Researcher: The site on this target centres on an exposed tryptophan, held in a loop beside more loops, two helices and some strands. The target is 8-oxo-dGTP diphosphatase from Planctomycetota, possibly one domain of it, and the binder is a nanobody. Both chains are numbered sequentially from their first residue.

Target sequence: MIGVVVREGRFLLIRRSAHVVAPRYYCFPGGGIHPGESEEEALVREFREELAVEVRPIRKIWRSVTPWQVQLSWWSAEIRGETCPTPNPAEVESVHWTTADEMANLPDSLPSNFEFLQAFRNGLIALRVEDAI

Starting binder sequence: QVQLVESGGGLVQPGGSLRLSCAASGFTLNDFFNYWVRQAPGKGPEWLSHMPAGSTEGKYTDSVKGRFTISRDNAKNTLYLQMNSLKPDDTAVYYCVASSPYGVDEIYWGQGTQVTVSS

Here is the predicted structure of the unmutated complex.
């Protein structure tokens, strides 16, 4: 499951640490869902673990399927309060706020980033006032 | 039936060379991130090198950069690690690893091959 946080037209991305698979690649924050955990609960947990922030899940904005038939659930979310994302260095090297154009030109990005961007630019994903603020 | 099988390990003198091979079956290596990982006795795993899905460009940690070269033969579905200028500190079990390009928990590990560098 994957979290989409937007501020002032910029998407929240992370750069993965050197200590995980796909090391030093850019991706959206997120991860797997634990047994008995809802998608919303997983999203809140992953943002706590990766970025030391509390998020409010807003809505599921998209679903994608990998070539290996794994479903990815994409949720808009907002960071609660005025806390800044703080990388957990075991999992996250750095935090980045990127425009869609900047994301399109990042080297070392997971394919899901470009699939999201294509769907977003083609109108399959619509971010509303409730998602962006 | 997914499988990764490493070969080419052995005993080598310091300054010597070895080439490790990893034959994959049940999936296409080019569709996944491909890695070489080593584990020395009493230490945690060290992720040495990787080749991103669909790429021919290898990436390396500082400890092996310039000495080790990762490559893939897509026709043989085989990953390689050319190891030159070997040092005793390179002694470890070397694993071939593949992971999904989408960051989900599809990680495949080989059984490992022993590399021993000693005089």
């Amino acid at each position: 499951m994957i979290g989409v946080v937007v501020r002032e037209g910029r998407f929240l991305l992370i750069r993965r640490s050197a200590h995980v698979v796909a090391p030093r690649y850019y991706c959206f924050p997120g991860g797997g869902i634990h047994p008995g955990e809802s998608e919303e609960e997983a999203l809140v947990r992953e943002f706590r673990e990766e970025l030391a922030v509390e998020v409010r899940p807003i809505r599921k904005i998209w679903r994608s399927v990998t070539p290996w038939q794994v479903q990815l659930s994409w949720w808009s979310a907002e960071i609660r309060g005025e806390t800044c994302p703080t990388p957990n260095p075991a999992e996250v090297e750095s935090v980045h706020w990127t425009t869609a154009d900047e994301m399109a030109n990042l080297p070392d990005s997971l394919p899901s980033n470009f699939e999201f961007l294509q769907a977003f630019r083609n109108g399959l994903i619509a971010l509303r006032v409730e998602d962006a603020i | 039936q997914v499988q990764l099988v490493e070969s080419g390990g052995g005993l080598v003198q310091p300054g010597g060379s070895l080439r490790l091979s990893c034959a994959a079956s049940g999936f296409t290596l080019n569709d996944f991130f491909n890695y070489w990982v080593r584990q020395a006795p009493g230490k945690g795993p060290e992720w040495l090198s990787h080749m991103p899905a669909g790429s021919t460009e290898g990436k390396y940690t500082d400890s092996v950069k310039g000495r080790f070269t990762i490559s893939r033969d897509n026709a043989k579905n085989t990953l390689y690690l050319q190891m030159n200028s070997l040092k005793p500190d390179d002694t470890a079990v070397y694993y071939c690893v593949a992971s999904s390009p989408y960051g989900v928990d599809e990680i495949y590990w080989g059984q490992g091959t022993q590399v021993t560098v000693s005089s």

Researcher: What meets that tryptophan, W68, at the start?

Modeller: Binder residues D31 and F32 in CDR1, and P101 and Y102 in CDR3. Y102 also reaches target T66, P67, P111, S112 and E115. Elsewhere, binder Y35 sits on target V21 and P23, and K59 forms a salt bridge with target D108. All of this is computed: the complexes are models, and each binding outcome is a prediction drawn from them, not a measurement.

Researcher: Take CDR3 first, with the edit G103L. G103 has no lasting contact with the target. What does leucine do?

Modeller: The variant is a better predicted binder, so L103 is carried forward. The new side chain rests against target L110. Glycine has no side chain to offer there, so the added nonpolar contact probably helps.

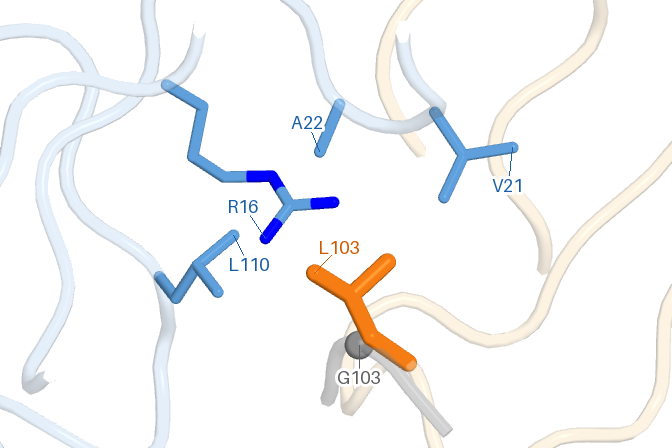
Edit G103L, with the old side chain gray, the new one orange and target residues R16, V21, A22 and L110 blue. Throughout, dashed lines are the polar contacts of just the one model drawn; the description keeps to bonds found in a majority of the models.

Researcher: Next door is Y102, which covers T66, P67, W68, P111, S112 and E115 and hydrogen-bonds to E115. What about Y102L?

Modeller: Predicted affinity is far lower, and Y102 stays. The model finds no reliable placement for this variant, so there are no new contacts to read. Leucine has no hydroxyl, so losing the bond to E115 may be part of the cost.

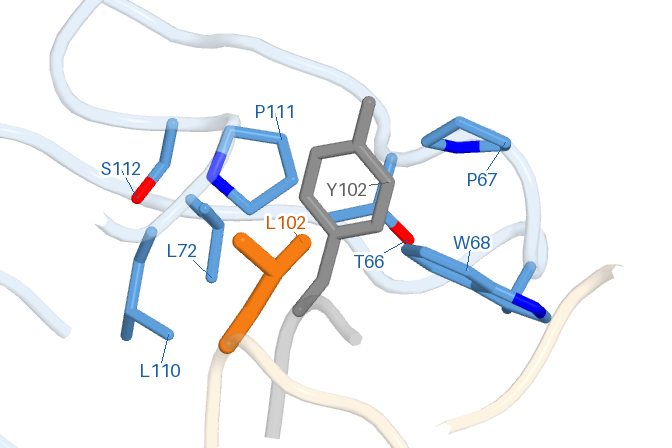
Edit Y102L, shown with target residues T66, P67, W68, L72, L110, P111 and S112.

Researcher: S100, also in CDR3, only grazes W68 on the target. How does S100D fare?

Modeller: This edit is predicted to strengthen binding, and D100 joins the best design so far. Yet D100 shows no lasting target contact in this model, so the contacts don't explain the gain.

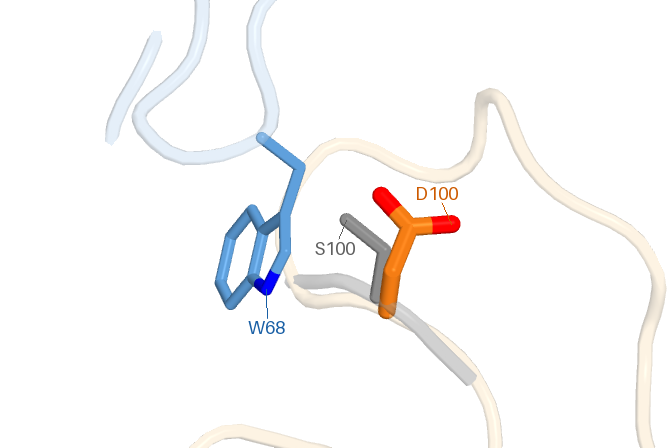
Edit S100D, shown with target residue W68.

Researcher: V104 sits against target V70. Now consider V104H.

Modeller: It is expected to reduce affinity severely, so V104 remains. No trustworthy pose emerges. Histidine is bulkier and more polar than valine, which probably suits a nonpolar neighbour like V70 poorly.

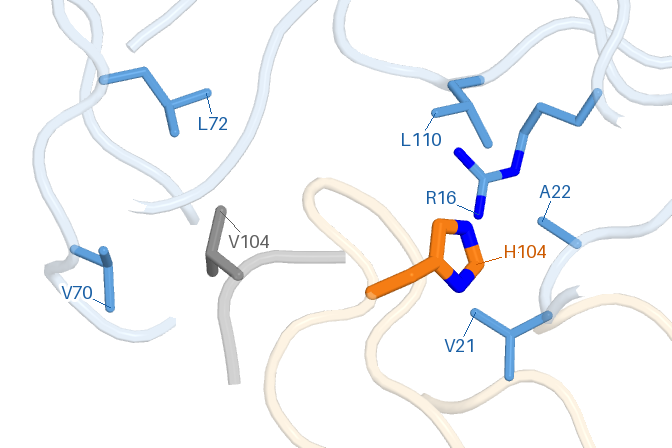
Edit V104H, with the variant laid onto the earlier design's pose, near target residues R16, V21, A22, V70, L72 and L110.

Researcher: Back to Y102, with the same broad set of target contacts and its bond to E115. What of Y102T?

Modeller: A far poorer predicted binder; tyrosine stays again. The model can't settle where the variant docks. Threonine does carry a hydroxyl, but it is much smaller than tyrosine and probably can't cover the same patch.

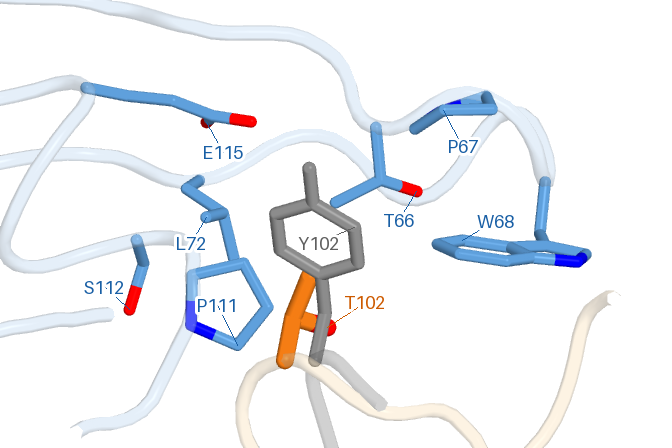
Edit Y102T, shown with target residues T66, P67, W68, L72, P111, S112 and E115.

Researcher: P101 touches W68 and P111 on the target. Suppose it becomes glutamate, P101E.

Modeller: Binding is predicted to weaken drastically, and P101 is kept. The pose is too uncertain to give contacts. A negative charge probably finds little to offset it beside tryptophan and proline.

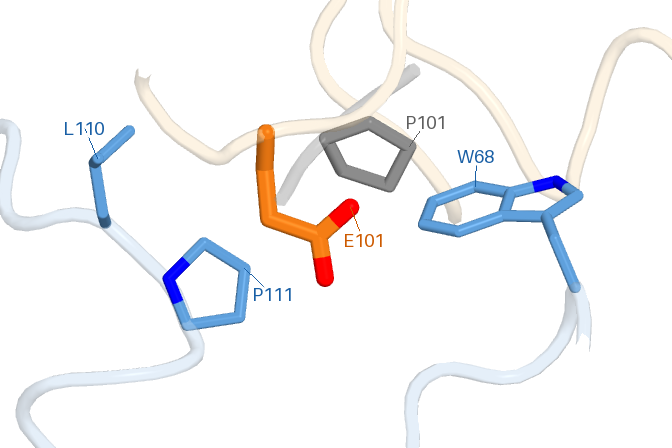
Edit P101E, shown with target residues W68, L110 and P111.

Researcher: At the far end of CDR3, I107 leans on target V21. Does I107Y change much?

Modeller: A great deal: predicted affinity drops sharply, and I107 stays. Again the model offers no dependable pose. Tyrosine is larger and carries a polar group, so it may not fit where isoleucine meets valine.

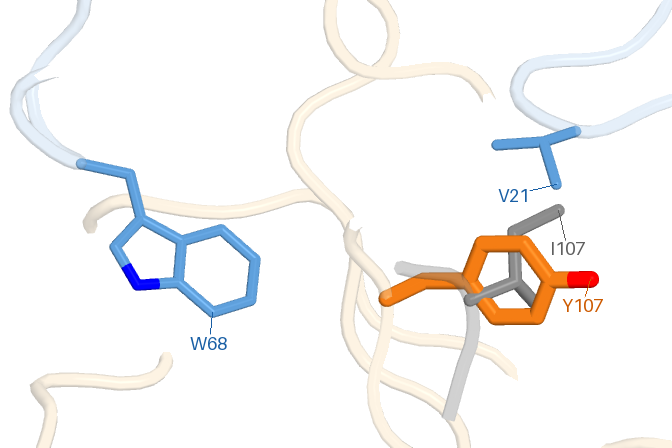
Edit I107Y, shown with target residues V21 and W68.

Researcher: Over to CDR1. F33 now touches A22, Y25 and L110 on the target. How about F33W?

Modeller: The variant is a poorer predicted binder, though the drop is milder than the severe ones above. F33 stays. W33 keeps A22 and Y25 but loses L110. Binder L103 gains V21, while P52 loses Y25 and P101 loses P111. The larger ring system probably disturbs its surroundings.

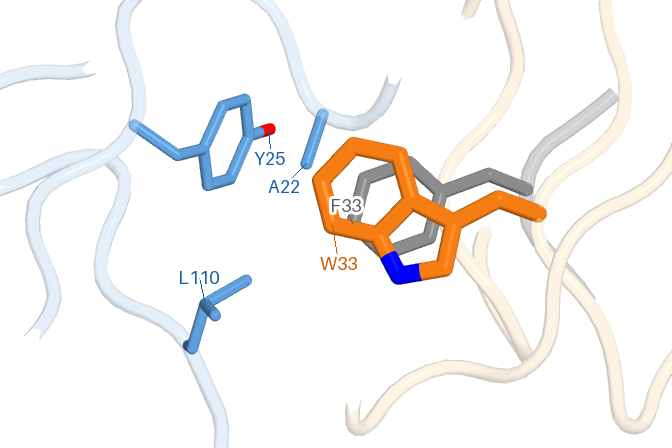
Edit F33W, shown with target residues A22, Y25 and L110.

Researcher: L103, carried forward earlier, now touches R16, A22 and L110. What happens with L103D?

Modeller: Predicted affinity is higher, so D103 replaces L103 in the best design so far. The whole pose shifts. D103 rests on target L72, F33 picks up P111, Y35 picks up A22 and W47 picks up V20. In exchange, F33 loses A22, P52 loses Y25 and S99 loses V21. With so much moving, the contacts don't single out a cause.

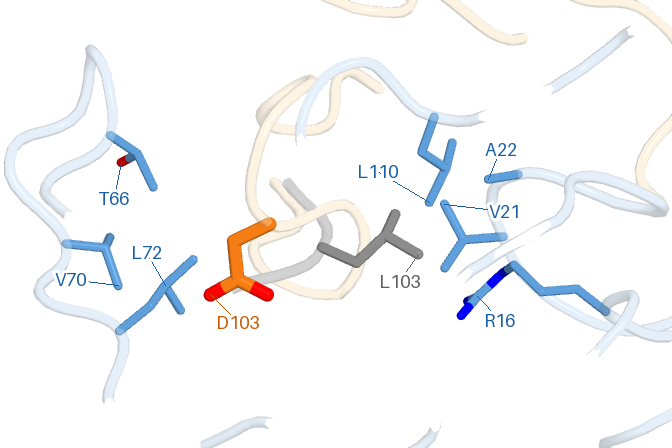
Edit L103D, shown with target residues R16, V21, A22, T66, V70, L72 and L110.

Researcher: F32 in CDR1 faces the central tryptophan, W68. Is F32L tolerated?

Modeller: No, it is predicted to weaken binding greatly, and F32 stays. L32 still touches W68, and F33 regains A22, but Y102 loses E115 and V104 loses both A22 and L110. Leucine has no aromatic ring to set against tryptophan's, which may be the main loss.

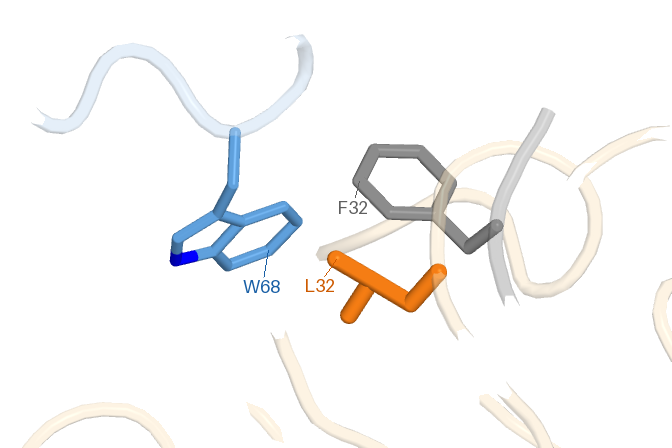
Edit F32L, shown with target residue W68.

Researcher: E106 in CDR3 lies against target V70. Since that neighbour is nonpolar, E106L seems worth asking about.

Modeller: Even so, a much poorer predicted binder results, and E106 stays. No firm pose comes out of the model. The edit removes a negative charge, but E106 shows no charged partner on the target, so its contacts leave the result unexplained.

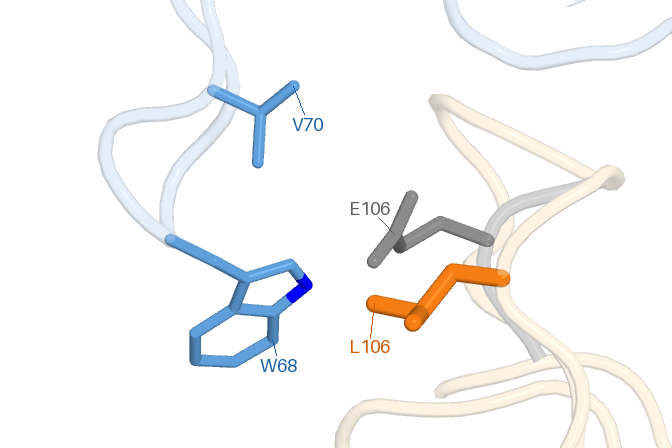
Edit E106L, shown with target residues W68 and V70.

Researcher: V104 now touches A22 and L110. V104I adds only a little nonpolar bulk. Is that enough to matter?

Modeller: It is expected to reduce affinity by a large margin, so valine stays. I104 keeps both contacts, but F33 loses L110, D100 loses a hydrogen bond to T66 and Y102 loses S112. The small increase in size is probably enough to upset a tight fit.

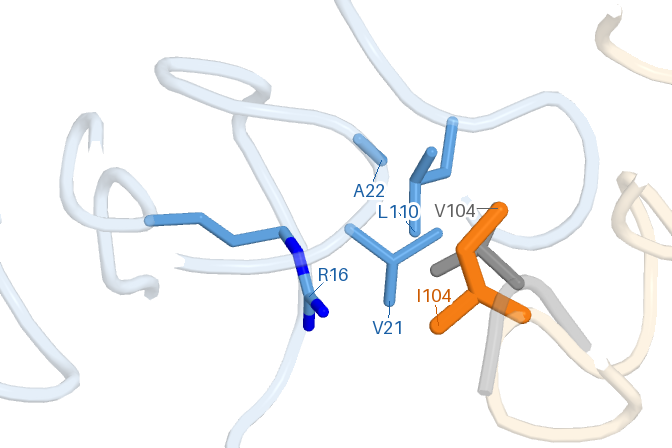
Edit V104I, shown with target residues R16, V21, A22 and L110.

Researcher: Y35 in CDR1 rests on V21 and A22, and its side chain hydrogen-bonds to the backbone of A22. What does Y35W do?

Modeller: Predicted affinity is far lower, and Y35 is retained. W35 touches V21, A22 and P23, W47 gains P23 and V104 gains V21, but F33 loses L110 and the hydrogen bond to A22 is gone. Tryptophan lacks tyrosine's hydroxyl, so that bond is probably worth more than the extra contacts.

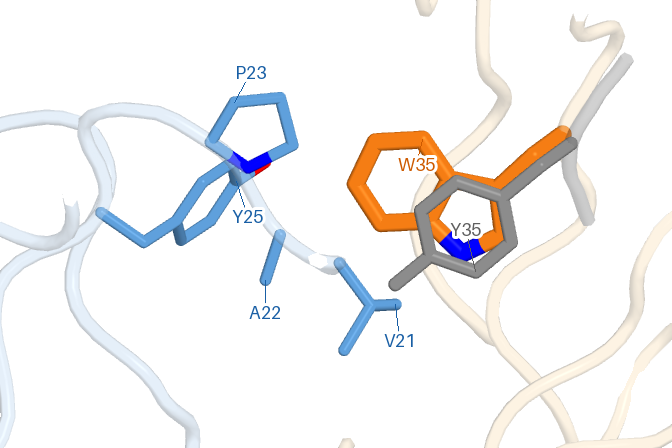
Edit Y35W, shown with target residues V21, A22, P23 and Y25.

Researcher: Same position, same starting contacts, but a smaller side chain: Y35I?

Modeller: Another heavy predicted loss of binding, so tyrosine stays. This time the model can't place the variant with confidence. Isoleucine also lacks the hydroxyl, which fits the same inference.

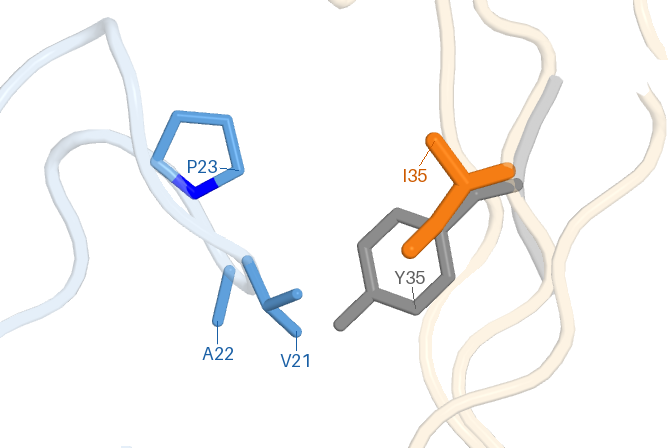
Edit Y35I, shown with target residues V21, A22 and P23.

Researcher: In CDR2, P52 makes only marginal contact with target Y25. Could P52L do more there?

Modeller: L52 does settle on Y25, yet the variant is a far poorer predicted binder, and P52 stays. F33 loses its own contact with Y25. Leucine's longer side chain may be displacing a more useful neighbour.

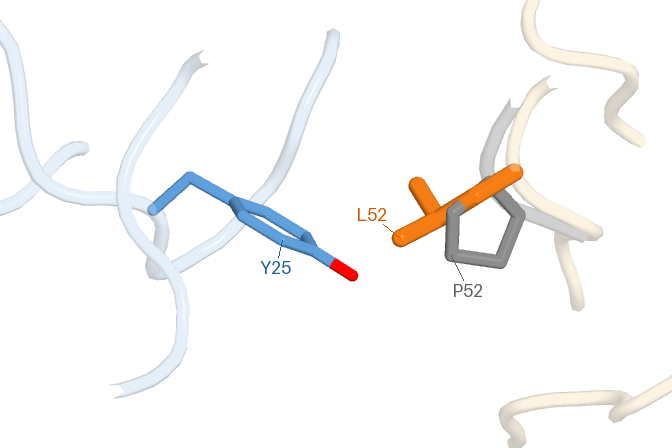
Edit P52L, shown with target residue Y25.

Researcher: And P52F, which puts an aromatic ring in the same spot near Y25?

Modeller: That is also predicted to weaken binding severely, and proline remains. No pose is clear enough to interpret. Phenylalanine is bulkier still, so crowding is again a plausible reason.

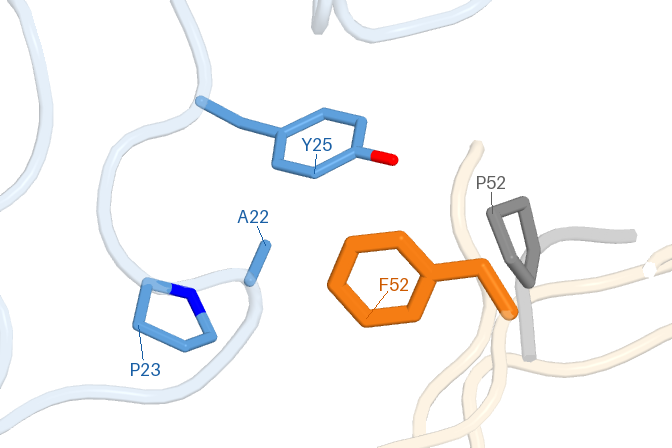
Edit P52F, shown with target residues A22, P23 and Y25.

Researcher: Y102L again, now with D100 and D103 in place. Y102 currently touches T66, P67, P111, S112 and E115, with no hydrogen bond to E115 listed. Does the answer hold?

Modeller: It reverses. The variant is a better predicted binder and becomes the best design so far. L102 keeps all five contacts, D100 bonds to the backbone of W68, P101 gains P67 and framework residue V2 gains W68. Tyrosine had already lost its bond to E115, so leucine probably had less to give up.

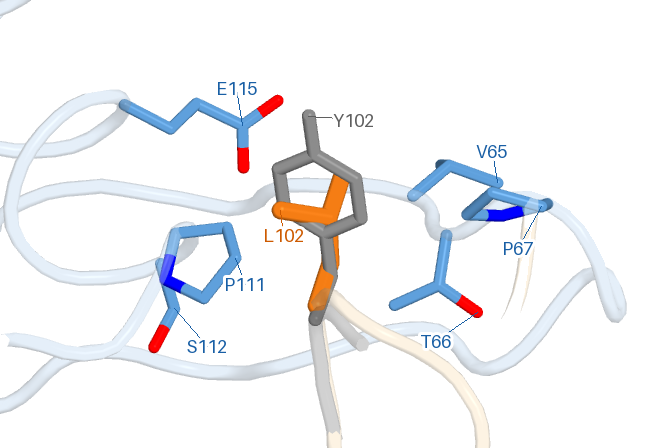
Edit Y102L, shown with target residues V65, T66, P67, P111, S112 and E115.

Researcher: So which design stands at the end?

Modeller: The one carrying S100D, Y102L and G103D, the last reached by way of leucine. It is predicted to bind far more strongly than the start.

Final binder sequence: QVQLVESGGGLVQPGGSLRLSCAASGFTLNDFFNYWVRQAPGKGPEWLSHMPAGSTEGKYTDSVKGRFTISRDNAKNTLYLQMNSLKPDDTAVYYCVASDPLDVDEIYWGQGTQVTVSS

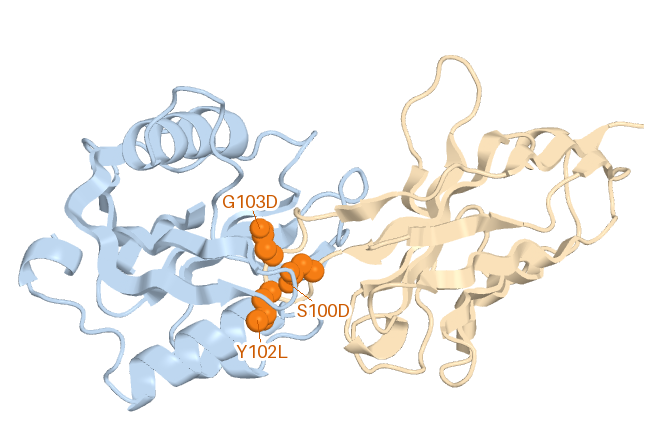
The whole final complex, with the target pale blue, the binder pale orange and the side chains that differ from the start as orange spheres.

Researcher: What does this target want from a binder?

Modeller: The predictions favor an aromatic ring at F32 against W68, phenylalanine rather than tryptophan at 33, and tyrosine at 35, where the hydroxyl reaches the backbone of A22. In CDR3 they favor nonpolar, closely sized side chains: P101 near P67, V104 against A22 and L110, and I107 on V21. They also favor acids at 100 and 103, and keeping E106, though the contacts only partly explain why. In the final model, D100 bonds to T66 and W68, and D105 forms a salt bridge with R16.

Researcher: And what should be avoided?

Modeller: Extra bulk at 52 and 104, charge at 101, and a small polar residue at 102. Leucine at 102 is favored only after D100 and D103 are in, and no variant shows which of them matters. So an edit that fails in one background can deserve another look in a later one. The salt bridge from K59 to D108 persists throughout, but no edit tests it.